Recognition of an NTF2 family protein by an antibody Fv

The surface that the binder covers is made of one face of a helix, the neighbouring strands of a β-sheet and an adjoining loop. It mixes charged side chains with nonpolar patches and exposed backbone, and belongs to a nuclear transport factor 2 (NTF2) family protein from Pseudomonadota. The binder is an antibody Fv. Every structure and outcome here is a computed prediction, not a laboratory measurement.

Target sequence: MADNSGQAAAAAIREVVRDYVEGMVFADEKRLRRAFHPDCKVIGHYQGDLEWLGFEDFVAAVLAGGAAEEGSQATWEIQALDVTGDSAAVKVLDDYLDMRFTDYLSLLRTDAGWVIVNKLYYLHS

Starting Fv: VH: QVQLVQSGAEVKKPGASVKVSCKASGYTFTNYLIHWVRQAPGQGLEWMGYINIANGYTKYNEKFKGKATMTSDTSASTAYMELSSLRSDDTAVYYCARGPANYVPTPEYWGQGTTVTVSS VL: DIVMTQSPSTLSASVGDRVTITCKASQSIYGFLAWYQQKPGKAPKLLISDADDLESGVPSRFSGSGSGTEFTLTISSLQPDDFATYFCQQTLIAPATFGQGTKLEIK

A model of the two together, with the target as the first chain:
């Protein structure tokens, strides 16, 4: 089934995911604020402990972790993408600070564009 | 300029193993993925998997799990693929190819291919 | 796995012809499709990424179109250098499966 509106949405979502992952890896606050809704939650188990962060706490944690070396590339791969109207779900495998995560991202199209409204992650061992 | 140079052709008997090498030059080896793709005689292309050079992570097409093992040596800028327990239907040309480490894993620069022939 | 099906399997054409090759995916891949050209004894060469983005150095007579499940590679005016086998590949998710190929032969 062809879906031209879904093709444009999928392309935009890919760029949101890039802003998220590269913003996180390189500690780029501007890119993170572009990728996420300000009310987004970041949820998962981090080293055995439940994490349930608001977006501002997530940004602070990223900035405190520091940026990867300039000139390196962030590693990430979309493993599933499903777009329905103005809602989407994305499964992303990404690397951050020598850790590997699977992210389940919920996205919503707003007047300002597509943004992440929830990040649920699994930290791989 | 980006270049991937593969090891030479191999003739093997069933049951043996083979290790194909792929030496990279002209770019920062650790910034990219190396894909492996096979092409049996007269057949199409089959994606076998990739290795992320930066961290050693591998992703295999399920069809080749247990058959292929992908590794790398970053000090030598070389990726390897080992095929075990060879059978005659493993006869093919095996290509390595560089792809970006991000979202779109599209192999863009390809090695010349290594012919592996398995015959009794 | 996402199955990619090409048609036709073989296409005979003359220099100057406009030719089209079709690739169908078993589920939506949105616009995440690549096209490759392969000549006998050579590695594949990437022509198009993301369905319609022509790679640097590829002649403008090549174009790609389509979205969702159906995609087309078009050569607007066939040249002698274009007789080859063409493969599509979905680039949405692993395994990044290829179509079975279309052999383009001189008539």
């Amino acid at each position: 089934m062809a879906d031209n509106s879904g093709q444009a949405a999928a392309a935009a979502i890919r760029e949101v995911v890039r802003d998220y992952v590269e913003g996180m890896v390189f500690a780029d606050e501007k890119r993170l604020r572009r990728a996420f809704h300000p009310d987004c939650k970041v949820i998962g188990h981090y080293q055995g402990d439940l994490e349930w962060l608001g977006f501002e706490d997530f940004v602070a944690a990223v900035l405190a972790g520091g940026a990867a070396e300039e000139g390196s590339q962030a590693t990430w791969e979309i493993q599933a993408l499903d777009v329905t109207g103005d809602s989407a779900a994305v499964k992303v495998l990404d690397d951050y600070l020598d850790m590997r995560f699977t992210d389940y991202l919920s996205l919503l199209r707003t007047d300002a564009g597509w943004v992440i409204v929830n990040k649920l992650y699994y930290l791989h061992s | 300029q980006v270049q991937l140079v593969q090891s030479g052709a191999e003739v093997k008997k069933p049951g043996a193993s083979v290790k194909v090498s792929c030496k990279a030059s002209g770019y920062t080896f650790t910034n990219y993925l190396i894909h492996w793709v096979r092409q049996a005689p007269g057949q199409g292309l089959e994606w076998m998997g990739y290795i992320n050079i930066a961290n050693g992570y591998t992703k295999y097409n399920e069809k080749f799990k247990g058959k292929a093992t992908m590794t790398s040596d970053t000090s030598a800028s070389t990726a390897y693929m080992e095929l075990s327990s060879l059978r005659s239907d493993d006869t093919a040309v095996y290509y390595c190819a560089r792809g970006p480490a991000n979202y779109v894993p599209t192999p863009e620069y390809w090695g010349q291919g290594t012919t592996v022939t398995v015959s009794s | 796995d996402i199955v990619m099906t090409q048609s036709p399997s073989t296409l005979s054409a003359s220099v100057g012809d406009r030719v089209t090759i079709t690739c169908k995916a078993s589920q939506s891949i949105y616009g995440f499709l690549a096209w490759y050209q392969q000549k006998p004894g050579k590695a594949p060469k990437l022509l198009i990424s993301d369905a319609d983005d022509l790679e640097s150095g590829v002649p403008s007579r090549f174009s790609g179109s389509g979205s969702g499940t159906e995609f087309t590679l078009t050569i607007s005016s066939l040249q002698p250098d274009d007789f080859a086998t063409y493969f599509c590949q979905q680039t949405l998710i692993a395994p990044a499966t290829f179509g079975q190929g279309t052999k383009l032969e001189i008539k």

Binder residues carry the prefix H: or L: for the heavy or light chain, and target residues have none. Numbering runs sequentially along each chain and follows no antibody scheme. Each trial modifies the best design so far, called the current lead, and is judged against it.

Trial 1 introduces H:Tyr57Arg/L:Ala94Tyr. In the starting Fv, H:Tyr57 of CDR-H2 rests against Leu93 and Arg100, while L:Ala94 of CDR-L3 hardly reaches Glu77. For this variant, the predicted strength of binding grows, and it becomes the current lead. H:Arg57 forms a salt bridge with Asp95 and lies against Arg100 despite their like charges, and L:Tyr94 packs against Glu77. The ion pair, the fuller packing or both may account for the gain.

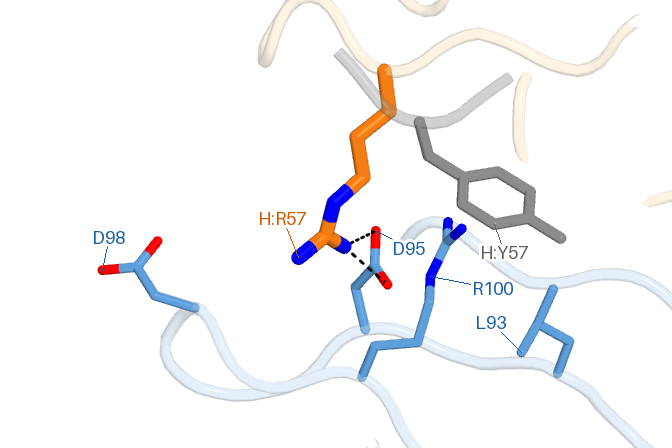
H:Tyr57Arg near Leu93, Asp95 and Arg100, with the old side chain gray, the new one orange and target residues blue. Each close-up shows one of several predicted models, with close polar atoms joined by dashes; the description keeps to bonds found in a majority of the models.

Trial 2 makes H:Asn31Leu/L:Tyr94His. H:Asn31 of CDR-H1 contacts Gln73 in the target's loop, and L:Tyr94 leans on Glu77. The predicted outcome is a loss of binding, so the pair is dropped. The leucine meets Ser72 and Gln73, with a hydrogen bond from its backbone to the latter, but the smaller histidine only grazes Glu77, and H:Tyr103 loses its packing against Arg18. The added loop contacts apparently fail to cover these losses.

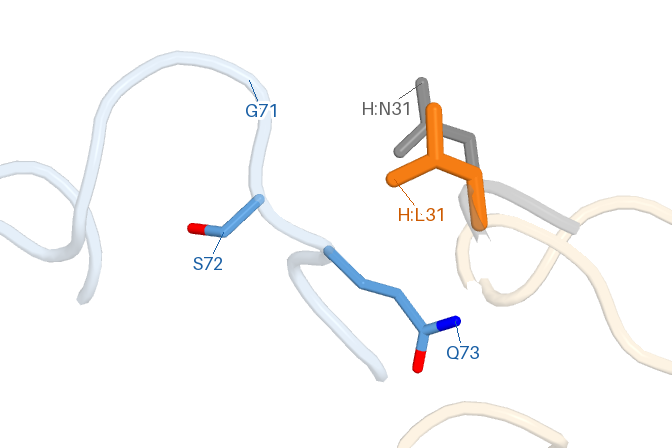
H:Asn31Leu beside Gly71, Ser72 and Gln73.

Trial 3, H:Asn31Ser/L:Pro95Ser, shortens the same neighbour of Gln73 and replaces a CDR-L3 proline that has no lasting contact with the target. The modelled complex is likely much looser than with the current lead, which stays. The variant cannot be placed reliably, so contacts offer no explanation. Proline restricts the backbone, and its removal may unsettle CDR-L3.

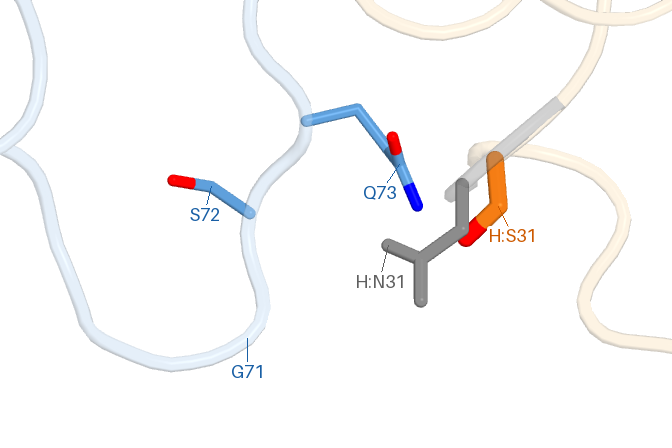
H:Asn31Ser with Gly71, Ser72 and Gln73.

Trial 4 tests L:Tyr30Trp/L:Tyr94His. L:Tyr30 of CDR-L1 sits between helix and sheet, touching Ala10, Leu81 and Val83 and hydrogen bonding to the backbone of the last two. L:Tyr94 covers Glu77. Predicted binding strength shrinks sharply, and the variant is set aside. Tryptophan spreads onto Gly6 and Asp82 but lacks the bond to Val83, L:Leu92 leaves Leu81, and histidine again scarcely meets Glu77. A broader ring may be a poor substitute for a well-placed hydroxyl, though the histidine could share the blame.

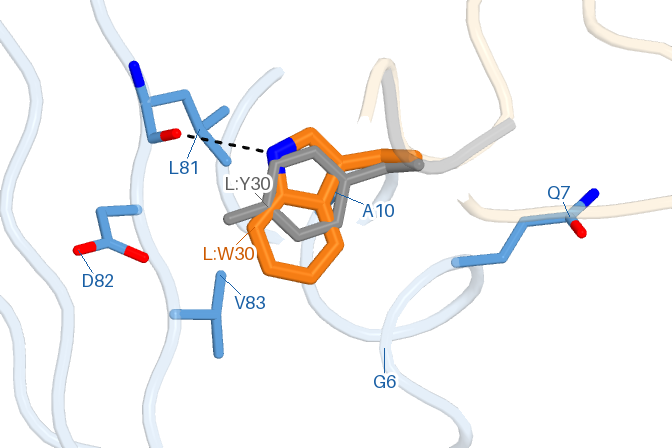
L:Tyr30Trp among Gly6, Ala10, Leu81, Asp82 and Val83.

Trial 5 alters CDR-H3 with H:Pro100Ser/H:Ala101Ser. The proline makes no consistent target contact, and the alanine shares a backbone-to-backbone hydrogen bond with Trp76. The computed outcome is a gain in binding, and both serines join the current lead. Neither engages the target steadily. The backbone bond disappears, as does the packing of H:Asn102 against Trp76, while L:Ile93 picks up Ile78. These contacts do not readily explain the gain, which may come from a more favourable loop shape.

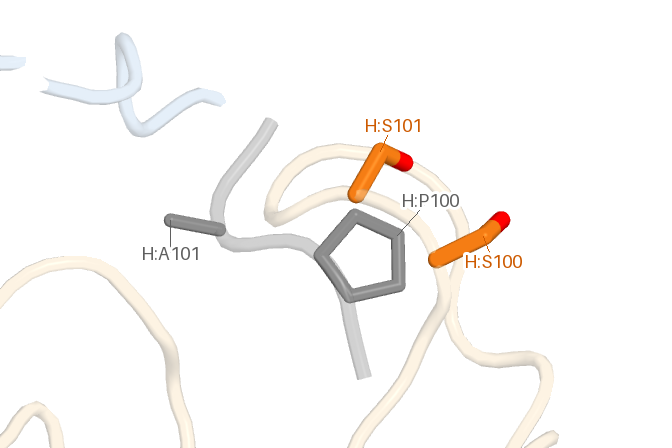
H:Pro100Ser/H:Ala101Ser, with the old binder laid onto the new pose and no target residue near enough to draw.

Trial 6 brings H:Tyr32Trp/H:Asn102Gly. H:Tyr32 of CDR-H1 lies against Gln73, and H:Asn102 of CDR-H3 now touches and hydrogen bonds to Thr75. The predicted complex is far looser, and neither mutation is kept. Both new residues merely brush Gln73. Glycine has no side chain to offer Thr75 and may loosen the loop, while the bulkier tryptophan seems to fit less well than tyrosine.

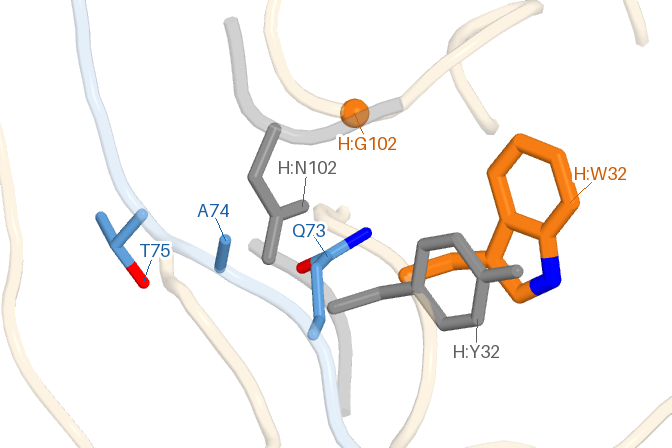
H:Tyr32Trp/H:Asn102Gly near Gln73, Ala74 and Thr75.

Trial 7 makes H:Tyr103Pro/L:Phe32Ile. H:Tyr103 of CDR-H3 packs against Trp76 and Arg18 and hydrogen bonds to the arginine, while L:Phe32 of CDR-L1 covers Ala10 and Arg14. Expected binding strength falls steeply, leaving the current lead in place. No dependable arrangement of the complex emerges. Removing both aromatic rings plausibly strips away much of the packing along the helix, but their separate effects are unknown.

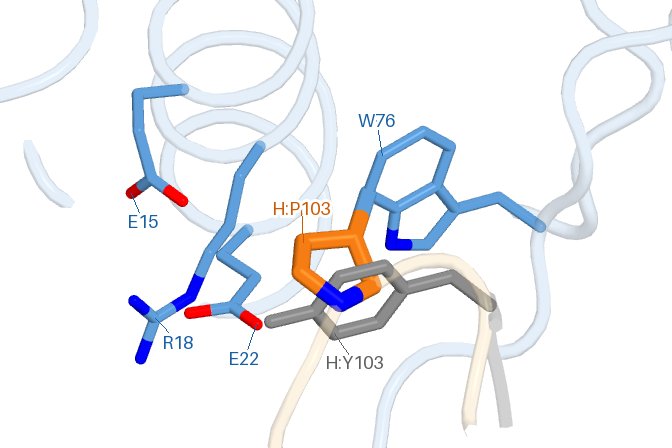
H:Tyr103Pro with Glu15, Arg18, Glu22 and Trp76.

Trial 8 introduces H:Asn55Ile/L:Tyr94Val. H:Asn55 of CDR-H2 only skims Asp95, whereas L:Tyr94 rests on Glu77. The outcome is a large predicted loss of binding, and the pair is discarded. Isoleucine presses against Asp95, valine hardly reaches Glu77, and L:Ile93 loses Ile78. Covering a carboxylate with a nonpolar group is probably costly, and valine, like histidine, appears too short to replace the tyrosine.

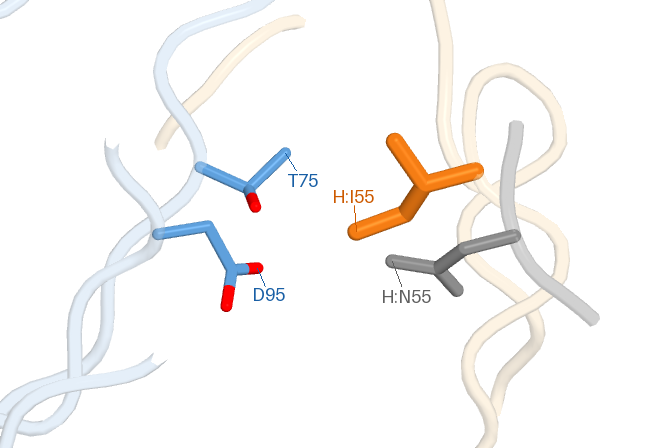
H:Asn55Ile beside Thr75 and Asp95.

Trial 9, H:Asn102Ile/L:Phe32Glu, replaces the amide bonded to Thr75 and the ring over Ala10 and Arg14. The modelled complex is likely much looser than with the current lead, which is retained. Isoleucine shifts to Gln73. Glutamate still touches Ala10 and forms a salt bridge with Arg14, but L:Asp50 loses its own bridge to that arginine and L:Leu92 loses Leu81. The new charge thus seems only to exchange one ion pair for another, while the aromatic surface and the bond to Thr75 are forfeited.

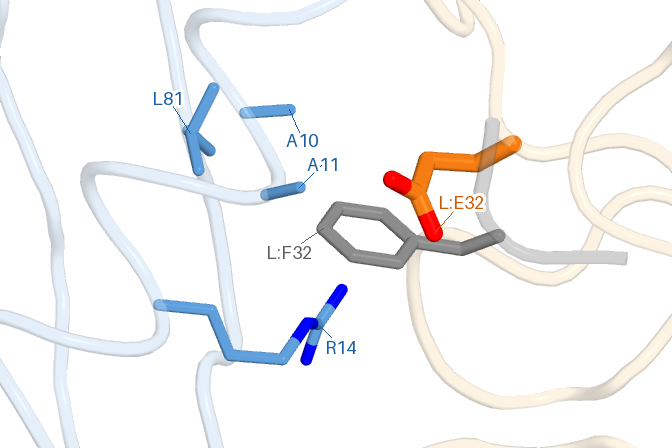
L:Phe32Glu near Ala10, Ala11, Arg14 and Leu81.

Trial 10 tests L:Tyr30Ser/L:Phe32Glu, changing the CDR-L1 rings that together contact Gly6, Ala10, Arg14, Leu81 and Val83. For this variant, computed binding strength shrinks greatly, and it goes no further. Its position on the target is uncertain. Serine retains a hydroxyl but presumably cannot reach the strand backbone as tyrosine does, and neither replacement offers much nonpolar surface.

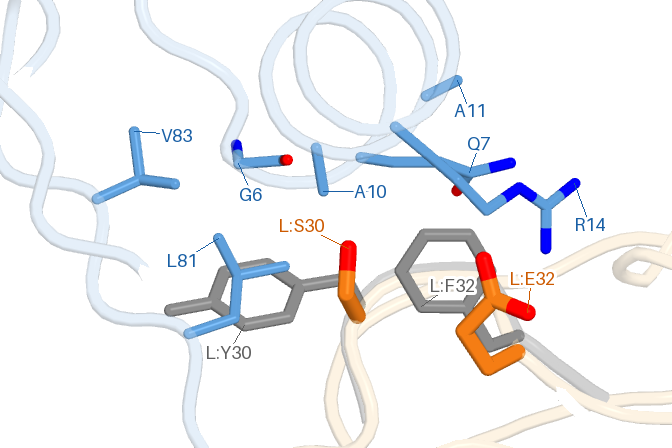
L:Tyr30Ser/L:Phe32Glu laid onto the earlier design's pose, near Gly6, Ala10, Arg14, Leu81 and Val83.

Trial 11 makes H:Val104Pro/H:Pro107Leu in CDR-H3. The valine leans on Arg14, and the proline has no regular target partner. The predicted outcome is a large loss of binding, so the current lead stands. H:Pro104 only grazes Arg14 and Arg18, H:Leu107 finds no steady contact, and H:Tyr50 loses its hydrogen bond to Glu77. Relocating a proline may reshape the loop and disturb its neighbours.

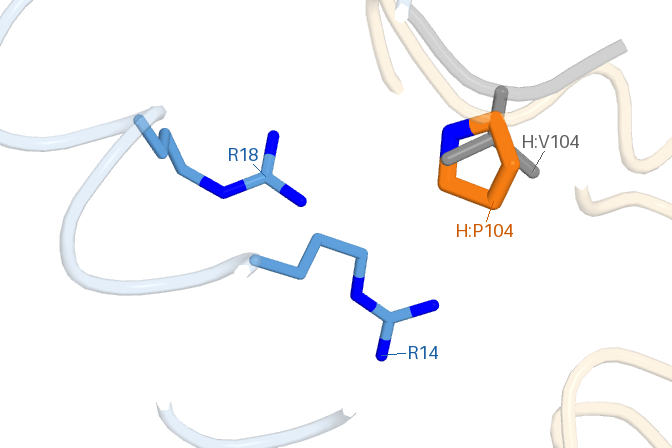
H:Val104Pro beside Arg14 and Arg18.

Trial 12, H:Tyr32Ile/L:Tyr30Thr, replaces the heavy-chain tyrosine against Gln73 and the light-chain tyrosine bonded to the backbone of Leu81 and Val83. The complex is expected to be far looser, and the variant is dropped. The prediction settles on no trustworthy binding mode. Short, branched side chains probably cannot span the gaps that the rings fill.

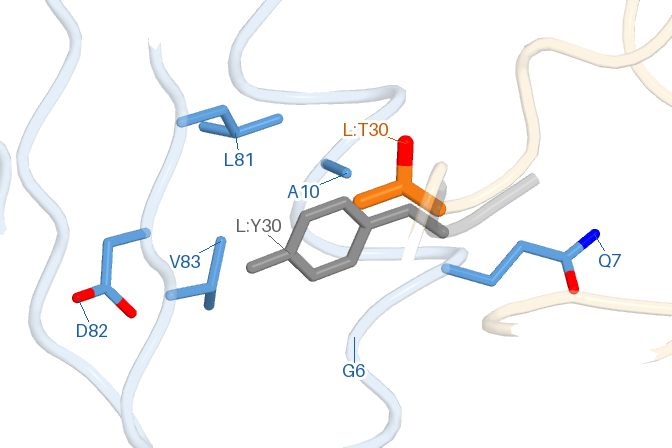
L:Tyr30Thr laid onto the earlier design's pose, near Gly6, Ala10, Leu81 and Val83.

Trial 13 introduces H:Val104Pro/L:Asp53Thr. The valine contacts Arg14 as before, while L:Asp53 of CDR-L2 has no persistent contact. Predicted binding strength grows, and this variant becomes the current lead. The proline again just skims Arg14 and Arg18, and the threonine finds no steady partner. H:Tyr103, however, exchanges its earlier contacts with Arg18 for a hydrogen bond from its own backbone and gains packing against Arg14 and Glu77, while L:Ile93 loses Ile78. The reseated tyrosine may underlie the gain. Since trial 11 shares H:Val104Pro, its loss may stem from H:Pro107Leu, although a benefit from L:Asp53Thr could also separate the two results.

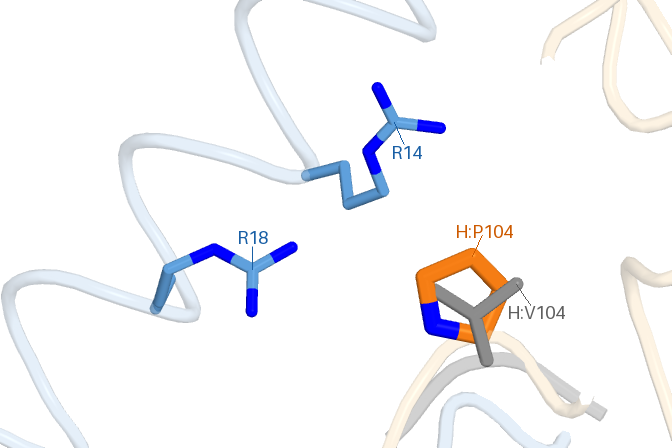
H:Val104Pro with Arg14 and Arg18.

Trial 14 tests H:Asn102Tyr/L:Gly31Leu. The asparagine now lightly brushes the stretch from Gln73 to Trp76, and the CDR-L1 glycine scarcely meets Gln7. The computed outcome is a large loss of binding, and neither mutation is kept. Tyrosine packs against Thr75 and leucine against Gln7, Ala10 and Ala11, but H:Tyr103 loses its backbone bond to Arg18 and L:Tyr30 loses Gly6. The added bulk may displace these established anchors.

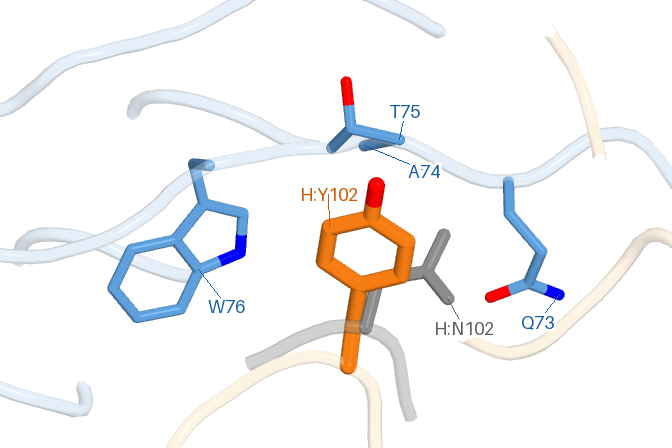
H:Asn102Tyr beside Gln73, Ala74, Thr75 and Trp76.

The best design overall comes from trial 13 and is predicted to bind far better than the starting Fv, with a confidently modelled interface. It carries H:Tyr57Arg/H:Pro100Ser/H:Ala101Ser/H:Val104Pro/L:Asp53Thr/L:Ala94Tyr.

Final Fv: VH: QVQLVQSGAEVKKPGASVKVSCKASGYTFTNYLIHWVRQAPGQGLEWMGYINIANGRTKYNEKFKGKATMTSDTSASTAYMELSSLRSDDTAVYYCARGSSNYPPTPEYWGQGTTVTVSS VL: DIVMTQSPSTLSASVGDRVTITCKASQSIYGFLAWYQQKPGKAPKLLISDADTLESGVPSRFSGSGSGTEFTLTISSLQPDDFATYFCQQTLIYPATFGQGTKLEIK

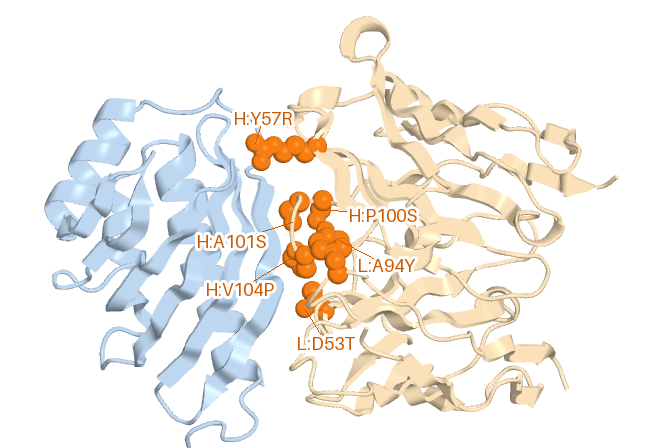
The whole final complex, with the target pale blue, the binder pale orange and side chains that differ from the start as orange spheres.

Against this target, the predictions favour aromatic side chains where helix meets sheet. L:Tyr30 covers Ala10, Leu81 and Val83 and bonds to the strand backbone, L:Phe32 lies over Ala10 and Arg14, and H:Tyr103 spans Arg14 and Trp76. Along the sheet and loop, L:Tyr94 reaches Glu77, H:Tyr32 meets Gln73, and the aliphatic L:Leu92 and L:Ile93 rest on Leu81 and Gln79. Complementary charges complete the site, with L:Asp50 facing Arg14, H:Lys59 facing Glu77 and H:Arg57 facing Asp95, supported by hydrogen bonds from H:Tyr50 to Glu77 and H:Asn52 to Thr75.

Because the mutations come in pairs, preferences at single positions remain inferences. The predictions disfavour variants that resize the interface rings, replace H:Asn102, put nonpolar bulk at H:Asn55 or L:Gly31, add a rival acid beside Arg14, or remove L:Pro95 or H:Pro107. They favour keeping the aromatic anchors and ion pairs while adjusting the CDR-H3 backbone around H:Tyr103.